User: The target is an acetyltransferase (GNAT) domain-containing protein from Bacteroidota.

Target sequence: MLFRETQVTDIPQLSKVRLSVQENRLSNPALVTAQHYHDYLSRRGKGWLCEVGGTVVGFAIADLQDHSIWALFVHPDYQGQGIGKRLHDLLLRWYFQQTRHAIWLSTGPGTRAAAFYRRQGWHETGRTKSGKIRFEREAD

Starting nanobody: QLQLVESGGGLVQAGGSMRLSCAASGSISGYTMGWHRQAPGKQRELVAAISFDGTYYDDSVKGRFTISRDNTKNTVYLQMNSLKVEDTAVYYCARIDFMYDDDLYWGQGTQVTVSS

Structure prediction before any mutation:
């Protein structure tokens, strides 16, 4: 397994991983465009990925403007191997080197993702209007 | 918290035009903003969205509706032309997260009624 920073040339594989997951599926996948990924990777934040044999199997993207995890996804076939935790820790380390602002995210209730964030020390702070759980975390 | 206030709705005849406004309590620069609508007895649907360099339109409104933004006034607009009776709905402004299919903030809505 290789962990590295994302580049804009990785965007096609990032999108493929995002569309592969069973939880938090997109109702309108075409609305997440290559330009969205480019904006987050080139000017709003930074991304990290895990690859196996040149294939991207997981990624995470921070949004420094909105103070959030914009994306954290692992391909279903590679879940349960600590990839998500490693990407999460890389993202938070970088994020809290940039700012002291608390970081937030949202995810569906009753998902593996919600359980993961609780184990990583995130605090539930409410619900979004669509009913997703809002989590926040402060710098250590 | 970001707050969104819609205005500009009302009664209009079919074939007419109307412009909706959404005033944000804070900066909208760099965020994706959108308009949803909800007709009586129907689910809320995304009508139009605008990011920093692109727009989206539902097929039912493409060519008739135009979304725009003024980041210096923290305002989003929906220009609605060639209105049809089926455009009758409450229109909601939202800040949208497409990555998680999530609408993070909503206004209270503005009623648009199109009469024949």
């Amino acid at each position: 397994m290789l962990f590295r920073e994302t580049q804009v040339t990785d965007i096609p594989q990032l999108s493929k991983v995002r569309l592969s997951v069973q939880e938090n599926r997109l109702s309108n996948p075409a609305l997440v465009t290559a330009q969205h990924y480019h904006d987050y990777l080139s000017r709003r934040g930074k991304g990290w990925l895990c690859e196996v044999g040149g294939t991207v199997v997981g990624f995470a993207i921070a949004d420094l403007q909105d103070h959030s995890i914009w994306a954290l996804f692992v391909h279903p076939d590679y879940q349960g191997q600590g990839i998500g935790k490693r990407l999460h820790d890389l993202l938070l380390r970088w994020y809290f080197q940039q700012t002291r602002h608390a970081i937030w995210l949202s995810t569906g209730p009753g998902t593996r993702a919600a359980a993961f964030y609780r184990r990583q020390g995130w605090h539930e702070t409410g619900r979004t209007k669509s009913g997703k759980i809002r989590f926040e975390r402060e710098a250590d | 918290q970001l707050q969104l206030v819609e205005s500009g709705g009302g009664l209009v005849q079919a074939g007419g035009s109307m412009r909706l406004s959404c005033a944000a309590s804070g900066s909208i620069s760099g965020y994706t903003m959108g308009w949803h609508r909800q007709a009586p007895g129907k689910q809320r649907e995304l009508v139009a969205a605008i990011s920093f360099d692109g727009t989206y339109y539902d097929d039912s409104v493409k060519g008739r509706f135009t979304i725009s933004r003024d980041n210096t006034k923290n305002t989003v607009y929906l220009q609605m032309n060639s209105l049809k009776v089926e455009d009758t709905a409450v229109y909601y402004c939202a800040r949208i997260d497409f990555m998680y299919d999530d609408d993070l903030y909503w206004g209270q809505g503005t009623q648009v009624t199109v009469s024949s």

All structures and binding outcomes here are predicted, not measured.

What does D103I do, numbering each chain sequentially rather than by an antibody scheme?

Reply: D103I is predicted to be neutral, so the starting design remains the current lead. In CDR3, Asp103 only grazes the target's loop residues Lys129 and Ser130. Ile103 rests against both and forms backbone hydrogen bonds with them, while binder Met99 trades target Ala71 for Val32. The added contacts bring no clear advantage here.

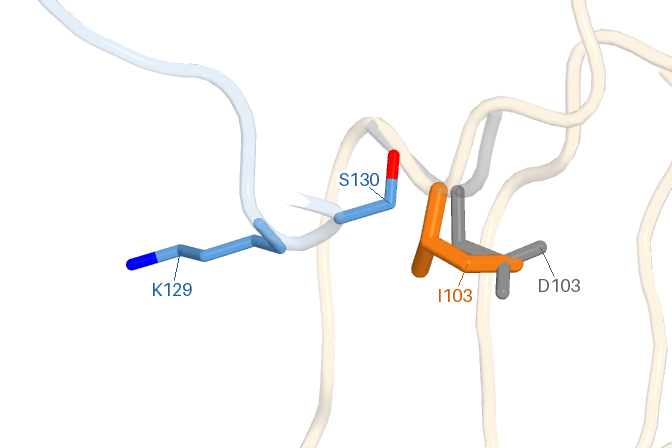
D103I beside target Lys129 and Ser130, with the old side chain in gray, the new one in orange and target residues in blue. Only one of the repeated predictions is pictured each time, with dashes for its possible hydrogen bonds; only those that persist from model to model count as bonds in the text.

User: What about F98I, also in CDR3?

Reply: F98I outperforms the start in silico and becomes the current lead. Phe98 leans on target Leu31, whereas Ile98 also reaches Val32 and His36. Elsewhere, binder Asp53 gains a hydrogen bond to target Thr33, and binder Trp106 a backbone hydrogen bond to target Lys129. A compact, branched side chain probably fits this largely nonpolar patch better than a flat ring.

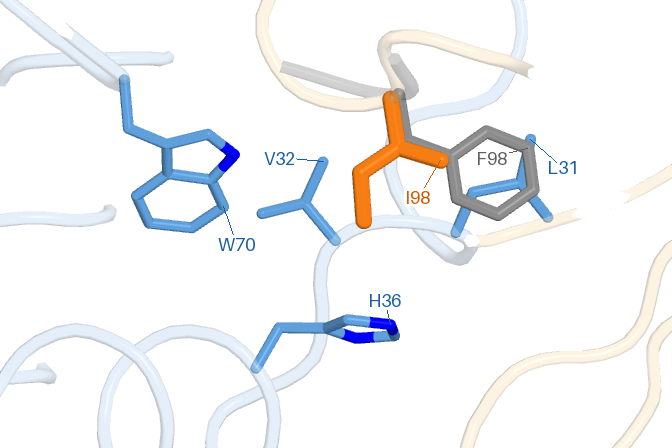
F98I with target Leu31, Val32, His36 and Trp70.

User: How does D53T fare in CDR2?

Reply: Predicted affinity is about unchanged with D53T, and the swap is not kept. Asp53 hydrogen-bonds to target Thr33 and touches Gln35. Threonine gives up that bond but lies against both Gln35 and His36 on the target helix, which may be an even trade.

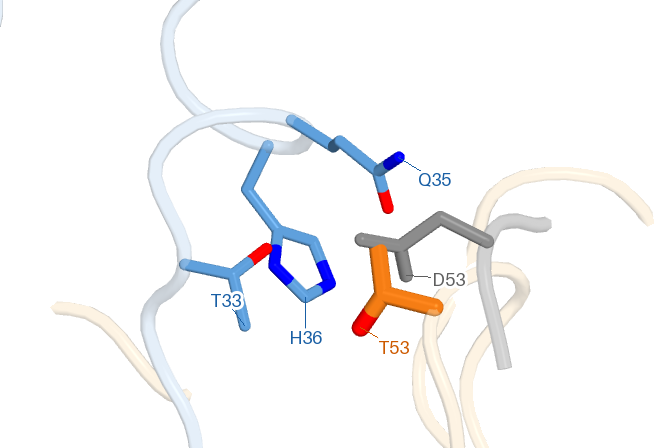
D53T with target Thr33, Gln35 and His36.

User: What happens with M99D?

Reply: M99D is predicted to be strongly deleterious. Met99, in CDR3, nestles among target Arg18, Tyr37, Trp70, Ala71 and Phe73, and its backbone hydrogen-bonds to Arg18. With aspartate, the binder cannot be placed reliably, so its new contacts are unknown. Burying a short, charged group in this aromatic pocket is probably costly.

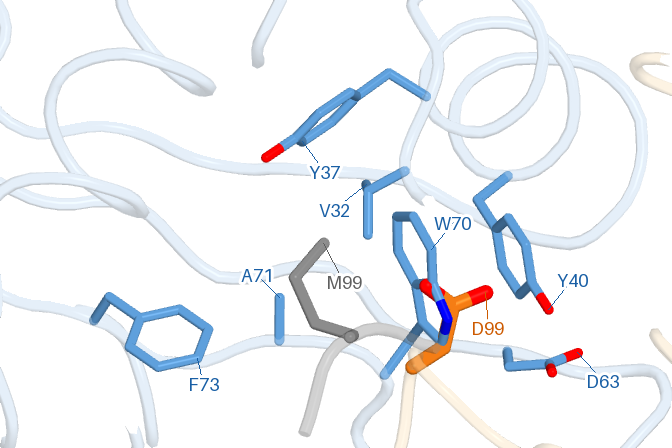
M99D laid onto the earlier design's pose, with target residues including Tyr37, Trp70, Ala71 and Phe73.

User: And Y31E, in CDR1?

Reply: The predicted effect of Y31E is negative. Tyr31 lies against target Asp66 and hydrogen-bonds to it; glutamate instead forms a salt bridge with target Arg44. Binder Ala49 picks up target Leu31, but binder Ser29 loses its backbone hydrogen bond to target Gln65, and binder Arg95 ends up near the like-charged Arg44. The new salt bridge apparently does not repay these disturbances.

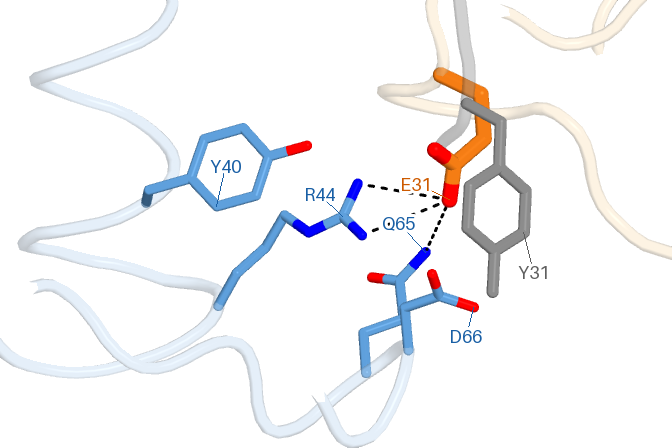
Y31E with target Tyr40, Arg44, Gln65 and Asp66.

User: What does the D101I step give?

Reply: Predicted affinity decreases sharply with D101I. Asp101, in CDR3, sits against target loop residues Leu26 and Ser27, hydrogen-bonding to both the backbone and side chain of Ser27. The variant has no dependable modelled arrangement. An isoleucine side chain cannot make those bonds, which plausibly explains the loss.

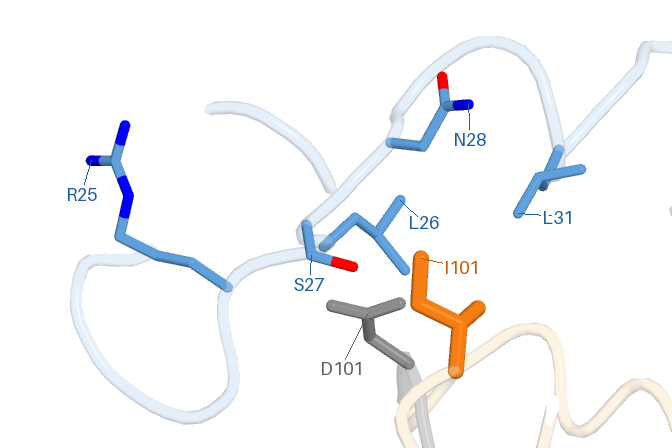
D101I with target Arg25, Leu26, Ser27, Asn28 and Leu31.

User: How about Y105R?

Reply: Y105R underperforms the current lead in silico by a wide margin. Tyr105, at the end of CDR3, only brushes target Arg134, yet with arginine the complex is no longer modelled with confidence. So faint a contact does not explain the result. Repulsion from Arg134, or lost support for the CDR3 loop's shape, is possible.

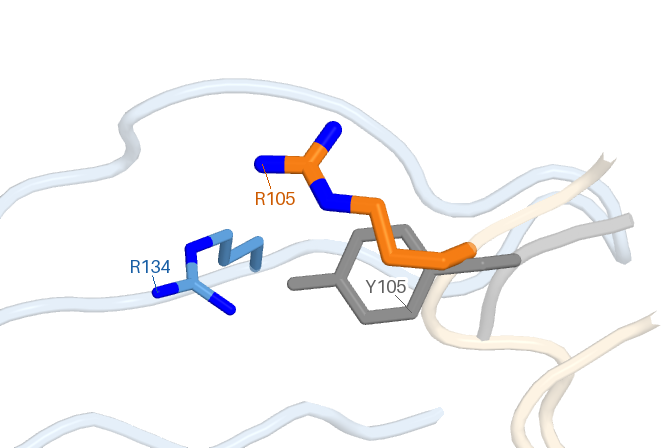
Y105R beside target Arg134.

User: What is the prediction for M99L?

Reply: The predicted effect of M99L is strongly negative. Where methionine settles among target Tyr37, Trp70 and Phe73, leucine yields no trustworthy placement of the binder. Leucine is nonpolar and similar in size, so hydrophobicity alone seems insufficient. The pocket may need methionine's flexible, unbranched reach or its sulfur, which interacts well with aromatic rings.

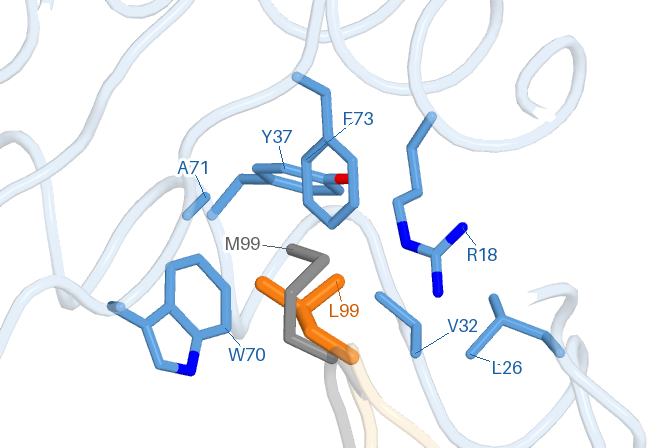
M99L with target Arg18, Leu26, Val32, Tyr37, Trp70, Ala71 and Phe73.

User: And M99T?

Reply: M99T is predicted to be highly deleterious too. No convincing complex emerges to compare with methionine's fit between target Arg18 and the aromatic rings. Threonine is short, polar and branched near the backbone, so it would probably leave much of that space empty.

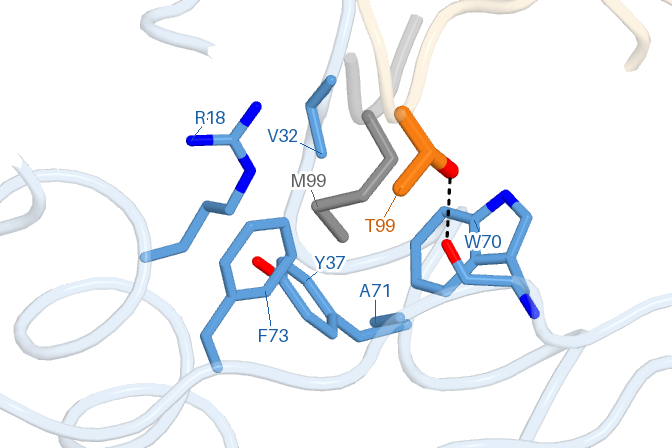
M99T with target Arg18, Val32, Tyr37, Trp70, Ala71 and Phe73.

User: What does Y100H do at the neighboring CDR3 position?

Reply: Y100H is predicted to be neutral, and tyrosine stays. Tyr100 contacts target Ala71 and Phe73 and hydrogen-bonds to the backbone of Leu72. Histidine instead touches Trp70, on the same target strand, and bonds to its backbone. Both keep a backbone hydrogen bond to target Lys132. One link to the strand seems to substitute for another, even though binder Trp106 loses its bond to target Lys129.

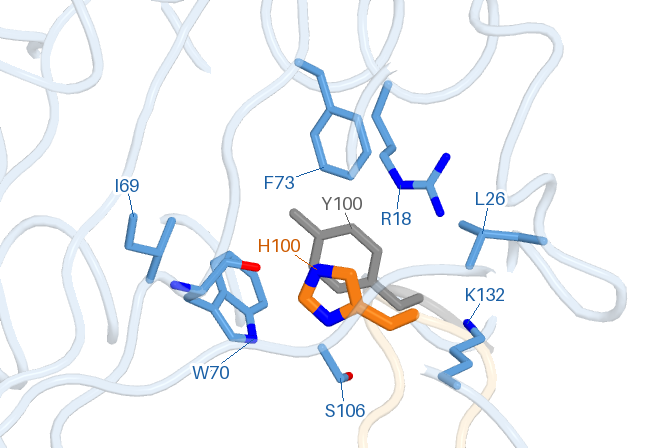
Y100H with target residues including Ile69, Trp70, Phe73 and Lys132.

User: And a larger ring, Y100W?

Reply: Y100W roughly matches the current lead in silico and is not carried forward. Tryptophan retains the contacts with target Ala71, Phe73 and Lys132, touches Asn24, and hydrogen-bonds to the backbone of Trp70 in place of Leu72. The site appears to accept rings of different sizes that can donate a hydrogen bond.

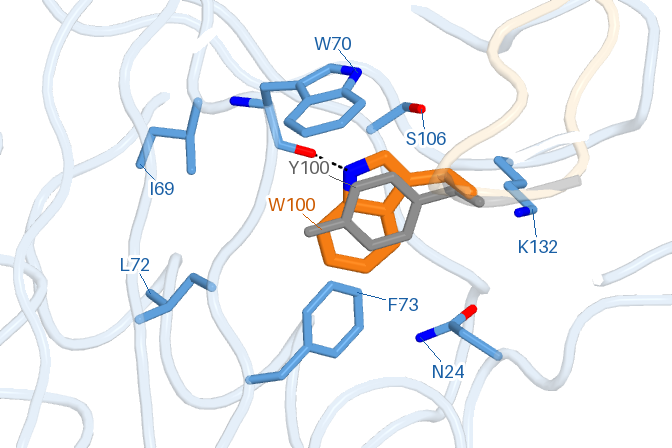
Y100W with target residues including Asn24, Trp70, Leu72, Phe73 and Lys132.

User: How does M99E compare?

Reply: With M99E, predicted affinity decreases steeply. Methionine's pocket contacts give way to a complex too uncertain to interpret. Glutamate has similar reach and could in principle pair with target Arg18, but its charge is probably unwelcome among target Tyr37, Trp70 and Phe73.

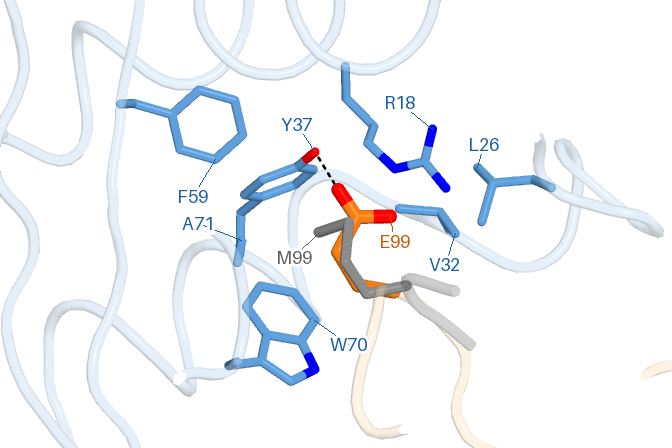
M99E with target Arg18, Leu26, Val32, Tyr37, Phe59, Trp70 and Ala71.

User: What comes of D97Q?

Reply: D97Q is predicted to be beneficial, and it joins F98I in the current lead. Asp97, in CDR3, has no consistent partner on the target, while Gln97 hydrogen-bonds to the backbone of target Trp70. Binder Ser51, Ile98 and Met99 gain contacts with target His36, Trp70 and Val32, respectively, although binder Trp106 loses its bond to target Lys129. Glutamine is longer, uncharged and able to donate hydrogen bonds, which likely lets it reach the strand and seat the loop more snugly.

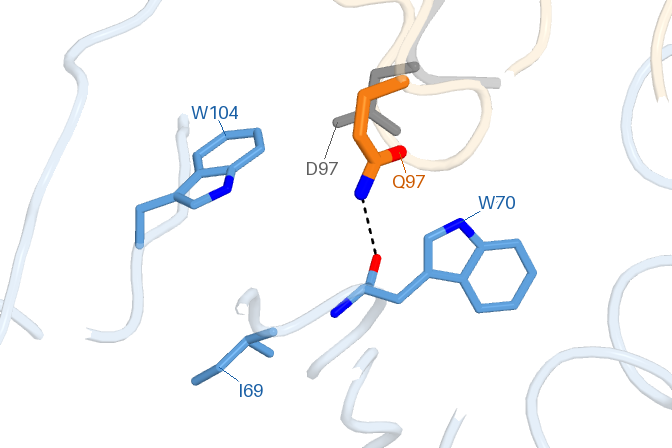
D97Q with target Ile69, Trp70 and Trp104.

User: What about Y100F on that design?

Reply: Y100F underperforms the current lead in silico. Phenylalanine keeps the contacts with target Asn24 and Phe73 and the backbone bond to Lys132. Lacking tyrosine's hydroxyl, it loses the hydrogen bond to target Leu72, and the Ala71 contact goes too. Histidine and tryptophan, tolerated in the previous lead, both bond to this strand, suggesting that the polar link matters.

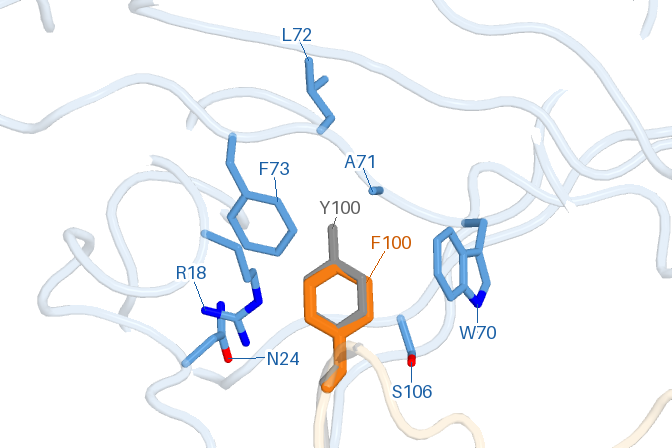
Y100F with target residues including Asn24, Ala71, Leu72 and Phe73.

User: What does D103A change?

Reply: The predicted effect of D103A is negligible, so the current lead stands. In this design, Asp103 already makes backbone hydrogen bonds with target Lys129 and Ser130, and alanine preserves them. Because these bonds use the binder's main chain, the carboxylate appears dispensable.

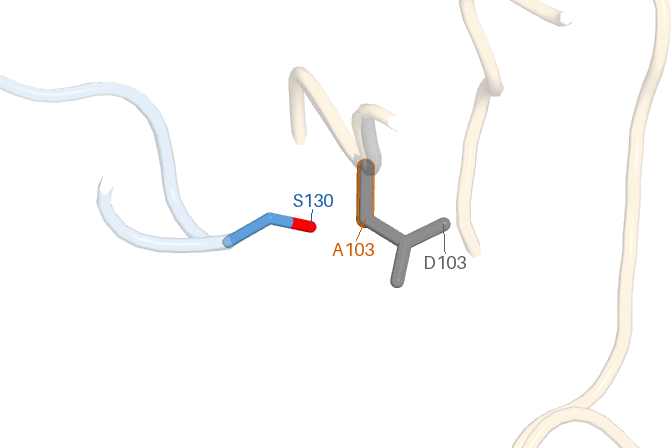
D103A beside target Ser130.

User: How does F52L fare in CDR2?

Reply: F52L leaves predicted affinity about level and is not adopted. Phe52 rests on His36 and Asp39 of the target helix, whereas leucine just skims Asp39. Binder Met99 meanwhile gains a contact with target Phe59. The ring's contacts seem to contribute little.

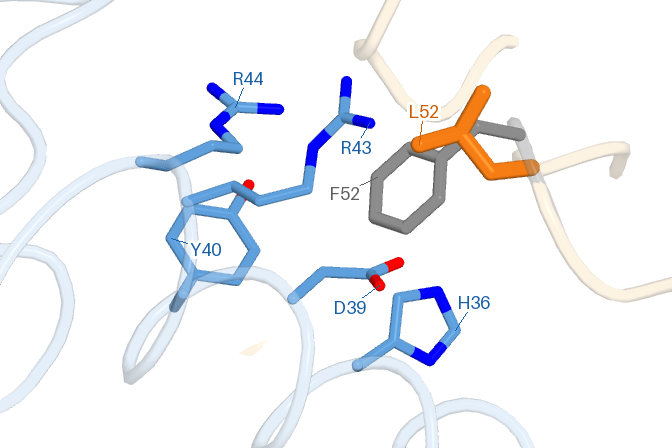
F52L with target His36, Asp39, Tyr40, Arg43 and Arg44.

User: And F52S?

Reply: F52S is also predicted to be neutral, so Phe52 remains. Serine gives up the ring's fit against target His36 and Asp39 for glancing contact with Asp39 and Arg43. That a small polar residue does about as well suggests this position carries little of the interface.

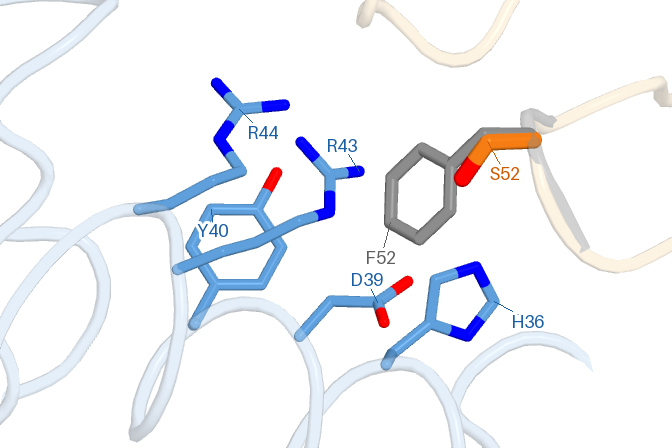
F52S with target His36, Asp39, Tyr40, Arg43 and Arg44.

User: What does D103I do when made on the current lead?

Reply: Predicted affinity increases with D103I at this step, and the swap is kept. Isoleucine preserves aspartate's backbone hydrogen bonds with target Lys129 and Ser130 and adds close contact with both. Binder Met99 gains target Phe59, while binder Asp53 loses its bond to target Thr33.

Since alanine is neutral here, the benefit probably comes from added bulk rather than from removing the charge. The same swap is neutral in the starting design, so its value seems to depend on F98I, D97Q or both. Its own contacts are alike in the two settings and do not explain the difference.

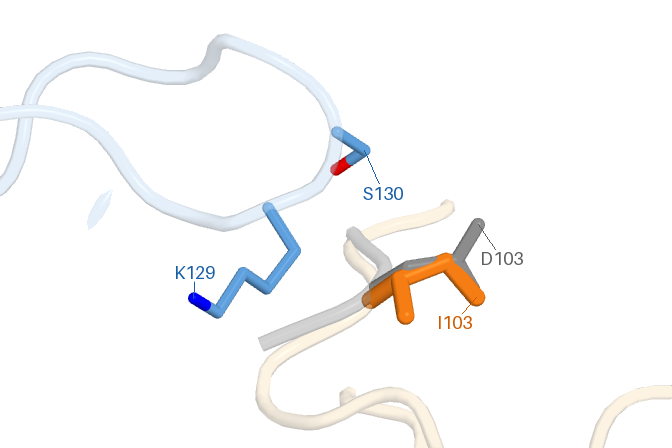
D103I with target Lys129 and Ser130.

User: Which design ranks highest overall?

Reply: The nanobody carrying D97Q, F98I and D103I, all in CDR3. It far outperforms the start in silico, and its interface is modelled with confidence.

Its sequence: QLQLVESGGGLVQAGGSMRLSCAASGSISGYTMGWHRQAPGKQRELVAAISFDGTYYDDSVKGRFTISRDNTKNTVYLQMNSLKVEDTAVYYCARIQIMYDDILYWGQGTQVTVSS

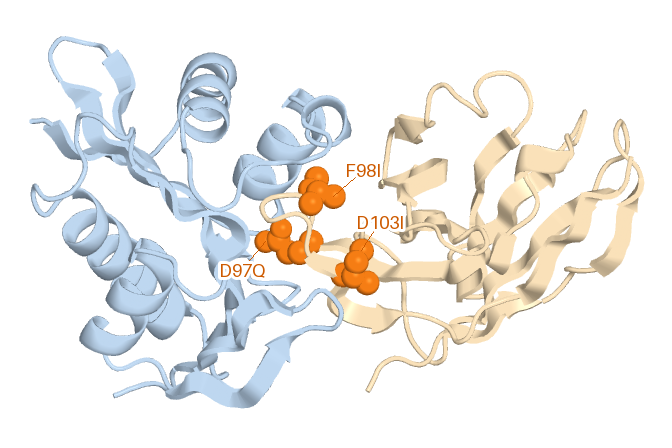
The whole final complex, with the target in pale blue, the binder in pale orange and the side chains that differ from the start as orange spheres.

User: What does this target want from a binder?

Reply: The predictions favor an interface carried by CDR3. At its center, binder Met99 fills the pocket lined by target Arg18, Val32, Tyr37, Phe59, Trp70, Ala71 and Phe73. Around it, they favor glutamine at binder position 97 to reach the backbone of target Trp70, and isoleucine at 98 against target Leu31, Val32 and His36. Binder position 100 suits a ring that can hydrogen-bond to the target strand: tyrosine, histidine or tryptophan.

Further along the binder loop, they favor Asp101 for its bonds to target Ser27, Tyr105 for reasons the contacts leave open, and Ile103 against target Lys129 and Ser130 once Gln97 and Ile98 are present. Binder Asp102 bonds to target Ser106, Thr128 and Ser130, and binder Arg95 pairs with target Asp66, but no swap tests either. Outside CDR3, binder Tyr31 is preferred over glutamate, while positions 52 and 53 tolerate the swaps tried.

The predictions argue against charged, short or branched replacements for binder Met99, even leucine. They also disfavor a ring with no hydrogen-bond donor at 100, a nonpolar residue such as isoleucine at 101, and arginine at 105.